# Side-chain changes in a nanobody against a ricin B lectin domain

The nanobody covers a patch of strands and loops on a ricin B lectin domain-containing protein from Flavobacteriaceae. The patch is largely polar, with asparagines beside an exposed leucine, and a lysine, a glutamate and a tyrosine in the surrounding loops. All structures, and all verdicts on whether a change helps binding, come from computation rather than measurement.

Target sequence: MKTTNLIIKAFNDTNYCWEAFPSTKNEEIAMNTYDPENQDQKWTIIDSKITINTKNQGAKVAESYPNNNRLETSNNHPNDVDQVFNFQHVKGQDSNVYFISCNTKNQGLLYVYGNSKNHQGIGLREYNHSDTELYWVIE

Starting nanobody: QVQLAESGGGLVQPGGSLRLSCSASGGSSLPNYVGWYRQAPGKQRELVASIFVTGIVVTNYADSVKGRFTISRDNVEKRVYLEMNNLKPEDTAVYYCNAVDEFGNYWGQGTQVTVSS

The two are predicted to dock like this:
């Protein structure tokens, strides 16, 4: 898998991808329309962390917040398991289609989903192999 | 279809040890994710320890059990173990095994652990 300058697109609508919003109160990671010039949509995987060099807030990593049902950008904490993600190919799909999961500290294994109805929300839920909201096109 | 069976629960005195086992049958391999959960009467189920194997191995422990409990897996025997040392009355609960693979999310029926003098 490519590991730098990644665009993480929703499988259900590849016009939408992950974007960091590091200047907001919660620093939510959400989906937005793909823009190849937007630095806040370009991610890098280093040591199982999903890292980003944000335009206005510098280096951050993705972090799972299961109690709030969202991902946020955060400062890197080497021992924080909620900042460690796994990428697994979705069987029966193209080779660039993945599940993204986190073995969360307090809620166990959860998978990142993209809300296909509002095209904005990113959250965490239990595995379901048929749930295409769990599928991510990584380019 | 994976089926999970827990064993090794029982009555033990404070400060004692138990080893729980979770066996996976019906599949070709041990699922990549296995977690131990526990539920005491009147409380919500909580994660105790987990092991998740993909390209890397990620283990996780609840703060209340760190340093006392150890999770491990045996891919050949298709088992996951929870070694519980220095047991406390607060560890009294039904312990459940949970596993996830590409086909499903599976739960065992639970094993009782009772820590009492």
């Amino acid at each position: 898998m490519k590991t730098t300058n990644l665009i993480i697109k929703a499988f259900n609508d590849t016009n939408y991808c992950w974007e960091a919003f590091p200047s907001t109160k919660n620093e939510e990671i959400a989906m937005n329309t793909y823009d190849p010039e937007n630095q806040d949509q370009k991610w890098t995987i280093i040591d199982s962390k999903i890292t980003i060099n944000t335009k206005n807030q510098g280096a951050k990593v993705a972090e799972s917040y299961p109690n709030n049902n969202r991902l946020e950008t955060s400062n890197n904490h080497p021992n924080d398991v909620d900042q460690v993600f796994n990428f697994q190919h979705v069987k029966g799909q193209d080779s660039n289609v993945y599940f993204i999961s986190c073995n969360t500290k307090n809620q166990g294994l959860l998978y990142v989903y993209g809300n296909s109805k509002n095209h904005q929300g990113i959250g965490l839920r239990e595995y379901n192999h048929s749930d295409t909201e769990l599928y991510w096109v990584i380019e | 279809q994976v089926q999970l069976a827990e064993s090794g629960g029982g009555l033990v005195q404070p400060g004692g040890s138990l080893r729980l086992s979770c066996s996976a049958s019906g599949g070709s391999s041990l699922p990549n994710y296995v977690g131990w959960y526990r539920q005491a009467p009147g409380k919500q189920r909580e994660l105790v320890a987990s092991i998740f194997v993909t390209g890397i191995v990620v283990t996780n422990y609840a703060d209340s059990v760190k340093g006392r409990f150890t999770i491990s897996r045996d891919n050949v025997e298709k088992r996951v173990y929870l070694e519980m040392n220095n047991l406390k009355p607060e560890d009294t609960a039904v312990y459940y095994c949970n596993a996830v693979d590409e086909f499903g999310n599976y739960w065992g029926q639970g094993t009782q652990v009772t820590v009492s003098s």

Numbering is sequential along each chain, not by an antibody scheme. Each mutant is made from the running best, initially the starting nanobody, and compared with it.

## 1. Gly55 to Asn

The binder's Gly55, in CDR2, has no lasting contact with the target. Changing it to Asn is expected to improve binding, and this mutant becomes the running best.

Asn55 only grazes the target's Asn86, but the binder's Tyr33, Leu47 and Val58 gain contacts with the target's Gly108, Gln107 and Asn103, respectively. The benefit may come partly from a better-seated loop.

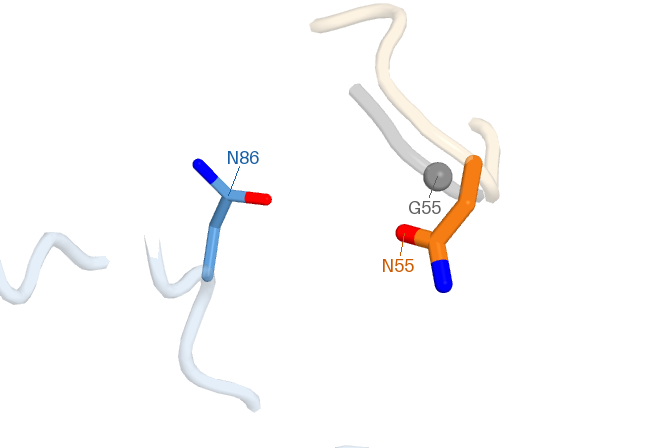
Gly55 to Asn beside the target's Asn86, with the old side chain gray, the new one orange and target residues blue. These views use one predicted model apiece and draw its polar contacts as dashes; the text follows the consensus of the predictions, so the two can differ.

## 2. Tyr33 to Ser

The binder's Tyr33, in CDR1, lies against the target's Asn103, Gly108 and Leu109. The Ser mutant, modelled with the target, is seemingly a much weaker binder and is dropped.

No reliable bound arrangement emerges. Serine is probably too small to cover the surface beneath the ring.

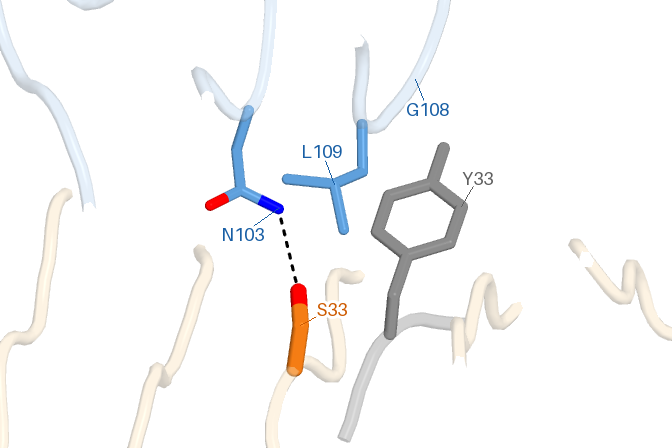
Tyr33 to Ser, with the target's Asn103, Gly108 and Leu109.

## 3. Ser29 to Thr, Tyr33 to Phe and Glu102 to Gly

The binder's Ser29, in CDR1, makes no regular contact, Tyr33 covers the patch around the target's Leu109, and Glu102, in CDR3, hydrogen-bonds through its backbone to the target's Tyr127. This mutant's predicted affinity is far below that of the running best, which stays.

Its placement is uncertain. Losing the tyrosine hydroxyl or loosening CDR3 with glycine could matter, but the changes cannot be separated.

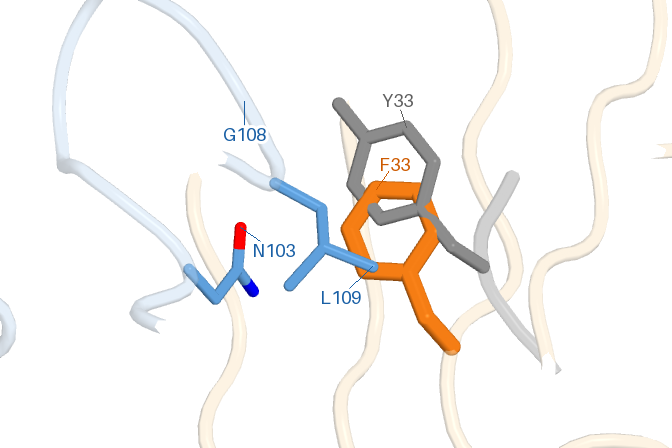
Tyr33 to Phe, with the target's Asn103, Gly108 and Leu109.

## 4. Ser50 to Leu, Val58 to Asn and Gly104 to Tyr

In the binder's CDR2, Ser50 hydrogen-bonds to the target's Asn103, while Val58 touches Val81 and Asn103 and bonds to the latter through its backbone. The binder's Gly104, in CDR3, brushes the target's Tyr127. In the prediction these changes seem to hurt badly, and none is kept.

The complex is not dependably modelled. Leucine cannot make the serine's hydrogen bond, and asparagine makes a hydrophobic contact polar, though no single cause is isolated.

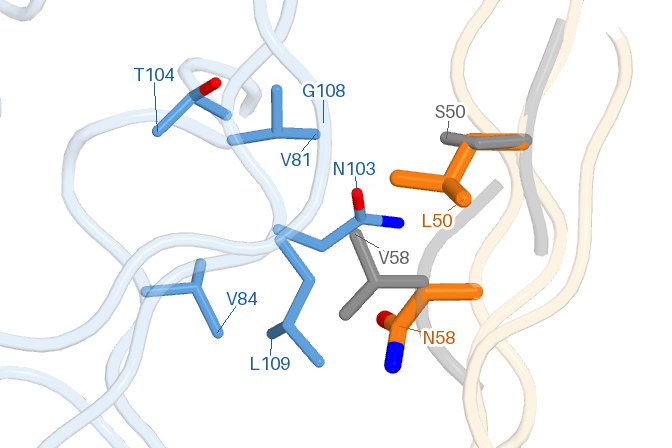
Val58 to Asn and Ser50 to Leu, overlaid on the earlier pose, with the target's Val81, Val84, Asn103, Thr104, Gly108 and Leu109.

## 5. Val100 to Tyr

The binder's Val100, in CDR3, sits against the target's Leu109 and Tyr127. What tyrosine does to predicted binding is weaken it sharply, so valine stays.

The mutant finds no convincing placement, perhaps because the ring is too large for a space that valine fits.

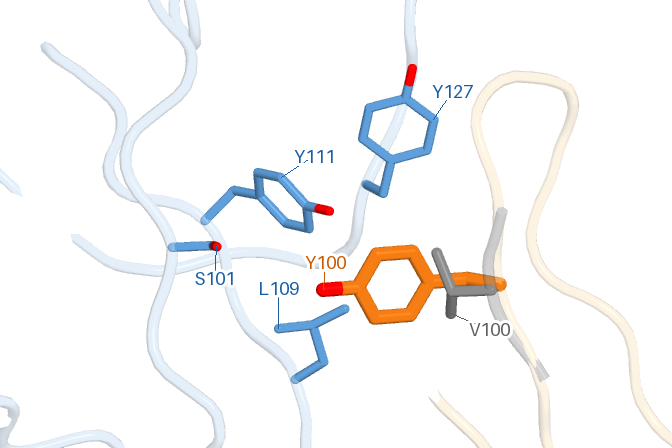
Val100 to Tyr, overlaid on the earlier pose, with the target's Ser101, Leu109, Tyr111 and Tyr127.

## 6. Tyr33 to Ser, Phe52 to Leu and Val58 to Ser

All of these binder residues touch the target's Asn103, and Phe52, in CDR2, also spans the target's Asn86 and Leu109. The combination is expected to weaken binding greatly and is discarded.

No trustworthy complex results. Ser33 is already damaging alone, so little can be concluded about the other changes.

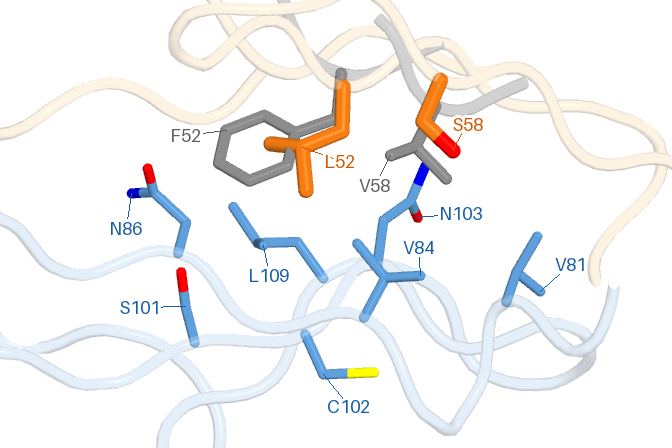
Phe52 to Leu and Val58 to Ser, overlaid on the earlier pose, near target residues including Val81, Asn86, Asn103 and Leu109.

## 7. Tyr33 to Ser, Ser50 to Thr and Phe52 to Pro

The binder's Tyr33 and Phe52 share the target's Asn103 and Leu109, and Ser50 hydrogen-bonds to that asparagine. Modelled with the target, this mutant is seemingly a far poorer binder, and the running best stands.

Its position is unresolved. Both rings are gone and proline may distort CDR2, but Ser33 again masks the other changes.

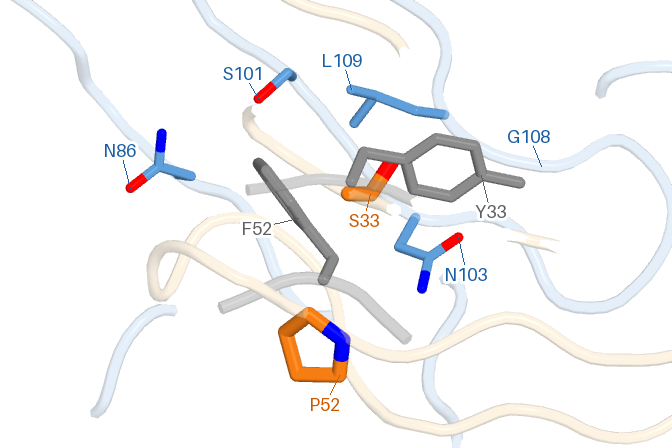
Tyr33 to Ser and Phe52 to Pro, overlaid on the earlier pose, with the target's Asn86, Ser101, Asn103, Gly108 and Leu109.

## 8. Tyr33 to Met

A flexible, hydrophobic side chain replaces the binder's ring over the target's Asn103, Gly108 and Leu109. Predicted affinity is much lower than that of the running best, so tyrosine is retained.

No clear binding mode appears. Together with the serine and phenylalanine mutants, this suggests a need for tyrosine's flat shape and possibly its hydroxyl.

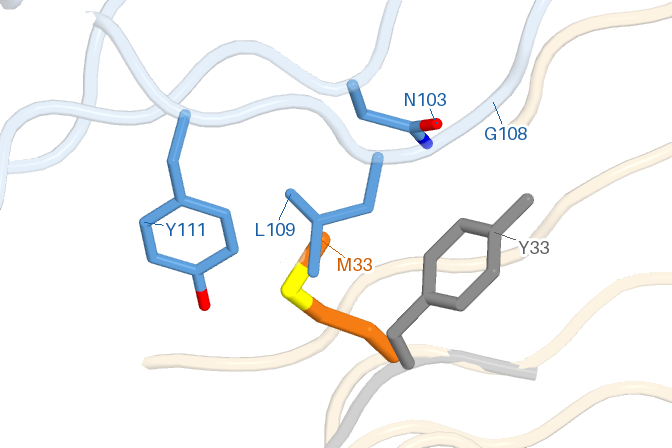
Tyr33 to Met, overlaid on the earlier pose, with the target's Asn103, Gly108, Leu109 and Tyr111.

## 9. Val58 to Asn

The binder's Val58, which contacts the target's Val81 and Asn103, now changes alone. The change seems to hurt predicted binding severely and is rejected.

The model cannot place the mutant reliably. Asparagine could still make the backbone hydrogen bond, so the likelier loss is valine's branched, nonpolar fit against the target's Val81. This change could by itself account for mutant 4.

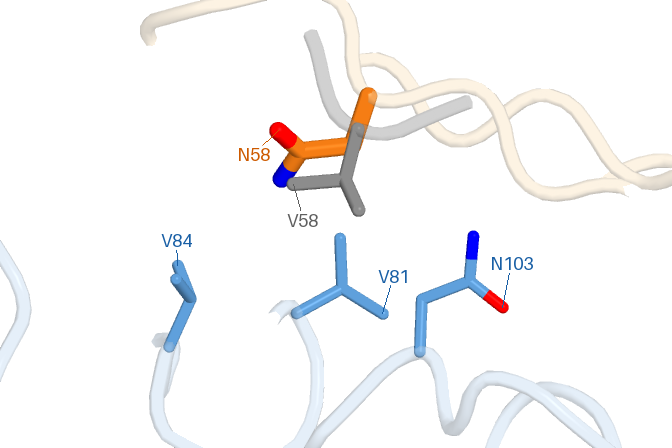
Val58 to Asn, overlaid on the earlier pose, with the target's Val81, Val84 and Asn103.

## 10. Tyr33 to Phe, Phe52 to Thr and Ile56 to His

The binder's Tyr33 and Phe52 both meet the target's Leu109, while Ile56, in CDR2, lightly contacts the target's Ser48 and Val84. These changes weaken computed binding markedly and are not carried forward.

The bound arrangement is again doubtful. Losing the ring at 52 is a plausible cause, but Phe33 also occurs in mutant 3, and neither is tested alone.

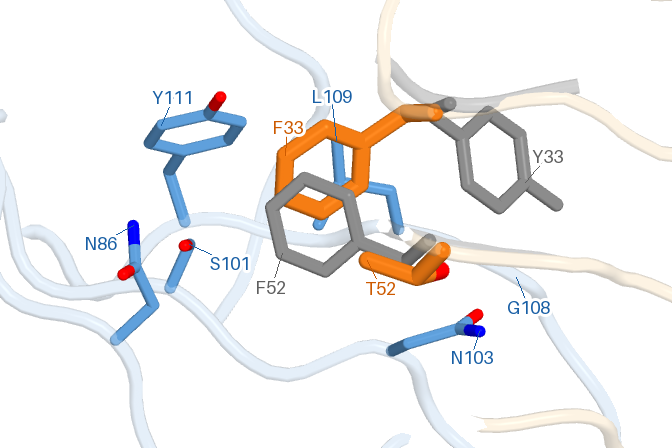
Tyr33 to Phe and Phe52 to Thr, overlaid on the earlier pose, near target residues including Asn86, Asn103, Gly108 and Leu109.

## 11. Thr54 to Ser

The binder's Thr54, in CDR2, rests against the target's Asn86. Serine here is expected to weaken binding, so threonine stays.

Ser54 keeps the contact and adds a hydrogen bond to Asn86, while the binder's Leu47 loses touch with the target's Gln107. The local contacts do not explain the decline.

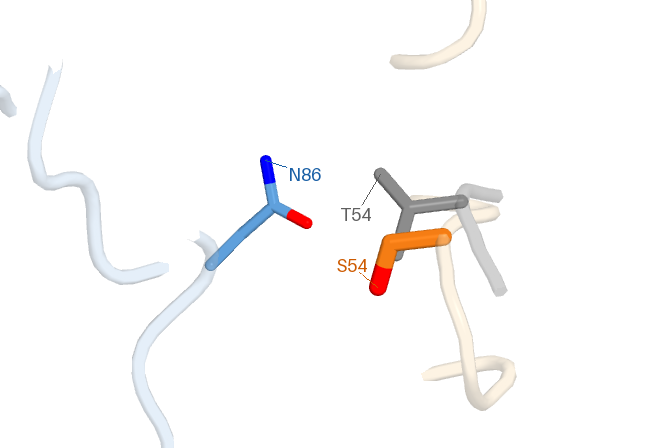
Thr54 to Ser beside the target's Asn86.

## 12. Ser50 to Thr, Thr59 to Trp and Asn105 to Arg

The binder's Ser50 hydrogen-bonds to the target's Asn103, and Thr59, in CDR2, has no persistent partner. The binder's Asn105, in CDR3, hydrogen-bonds to the target's Glu126. The modelled mutant is seemingly a stronger binder and becomes the running best, with all three changes.

Thr50 preserves the bond to Asn103, Trp59 skims the target's Val81, and Arg105 forms a salt bridge with Glu126. The binder's Tyr33 gains a hydrogen bond to the target's Leu109 backbone, and Thr54 bonds to the target's Asn86 and reaches Gln88. The binder's Tyr33 and Asn60 lose contacts with Asn103, as does Leu47 with Gln107. The charge pairing is a plausible contributor, but no change is isolated.

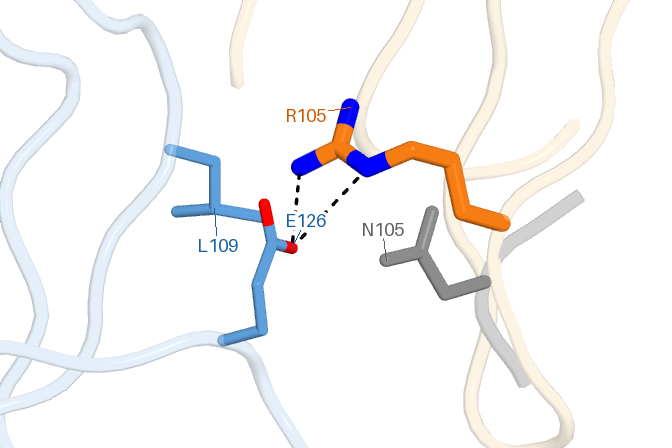
Asn105 to Arg, with the target's Leu109 and Glu126.

## 13. Asn55 to Leu

In the running best, the binder's Asn55 touches the target's Phe87 and hydrogen-bonds to its backbone. The Leu mutant's predicted affinity is lower, so asparagine remains.

Leu55 holds no stable contact. The binder's Thr54 loses the target's Gln88 and Ile56 loses Asn86, although Arg105 gains a bond to the target's Leu109 backbone. An amide probably anchors this loop in a way that neither leucine nor glycine can.

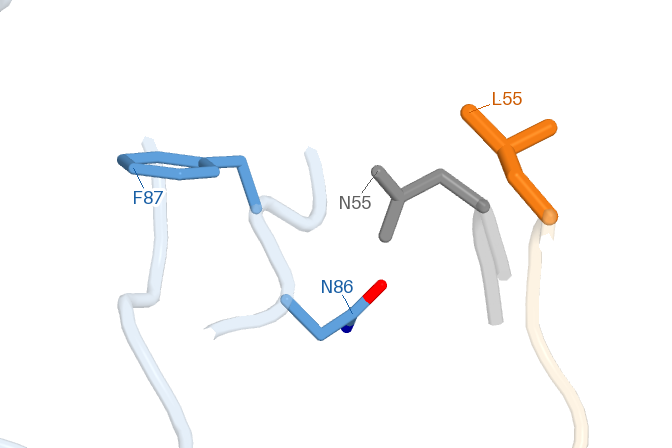
Asn55 to Leu, with the target's Asn86 and Phe87.

## 14. Thr50 to Ser, Asn55 to Gly and Arg105 to Asn

These binder residues engage the target's Asn103, Phe87 and Glu126, respectively, and each reverts to its starting identity. The reversions seem to hurt predicted binding heavily and are not adopted.

No credible complex is obtained. Losing both the amide anchor and the salt bridge may be responsible. Trp59, the only remaining difference from the start, appears insufficient alone.

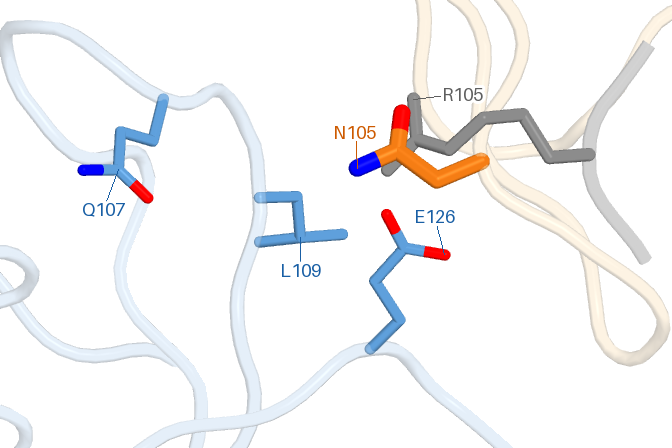
Arg105 to Asn, with the target's Gln107, Leu109 and Glu126.

## 15. Thr54 to Gly

The binder's Thr54 now hydrogen-bonds to the target's Asn86 and lies against both it and Gln88. What glycine does to predicted binding is strengthen it, making this the running best.

Gly54 has only glancing contact with Asn86. The binder's Asn55 gains a backbone hydrogen bond to that residue, while Ile56 loses its contacts with it. Since serine lowers predicted binding on an earlier background, smaller size alone is an unlikely explanation. Glycine may instead permit a more favorable backbone turn.

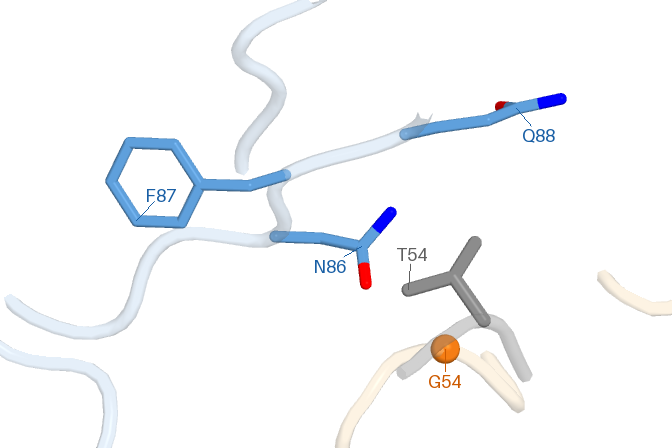
Thr54 to Gly, with the target's Asn86, Phe87 and Gln88.

## The best design and what the target favors

Mutant 15 is the best overall, with a confidently modelled interface and predicted binding far better than the start. It carries Ser50 to Thr, Thr54 to Gly, Gly55 to Asn, Thr59 to Trp and Asn105 to Arg.

Final nanobody: QVQLAESGGGLVQPGGSLRLSCSASGGSSLPNYVGWYRQAPGKQRELVATIFVGNIVVWNYADSVKGRFTISRDNVEKRVYLEMNNLKPEDTAVYYCNAVDEFGRYWGQGTQVTVSS

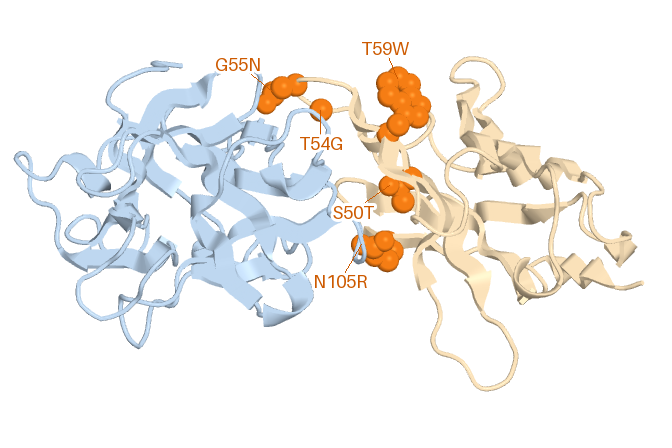
The final complex, with the target pale blue, the binder pale orange and side chains that differ from the start as orange spheres.

The predictions favor a binder that covers the target's Leu109 and Asn103 with Tyr33, Phe52 and a compact Val100, and sets a nonpolar Val58 against the target's Val81. They favor a small hydroxyl side chain at binder position 50 for Asn103, and a flexible Gly54 followed by Asn55 for the target's Asn86 and Phe87 backbone. The support for positions 50 and 52 comes only from contacts and combined changes.

Around this core, the modelled binder pairs opposite charges: its Arg105 with the target's Glu126, Glu102 with Lys91, and framework Asp63 with the target's Lys105. None is tested alone, and the binder's Lys66 remains a like charge near that last lysine.

The predictions disfavor serine or methionine at binder position 33, serine at 54, leucine at 55, a polar asparagine at 58 and a bulky tyrosine at 100.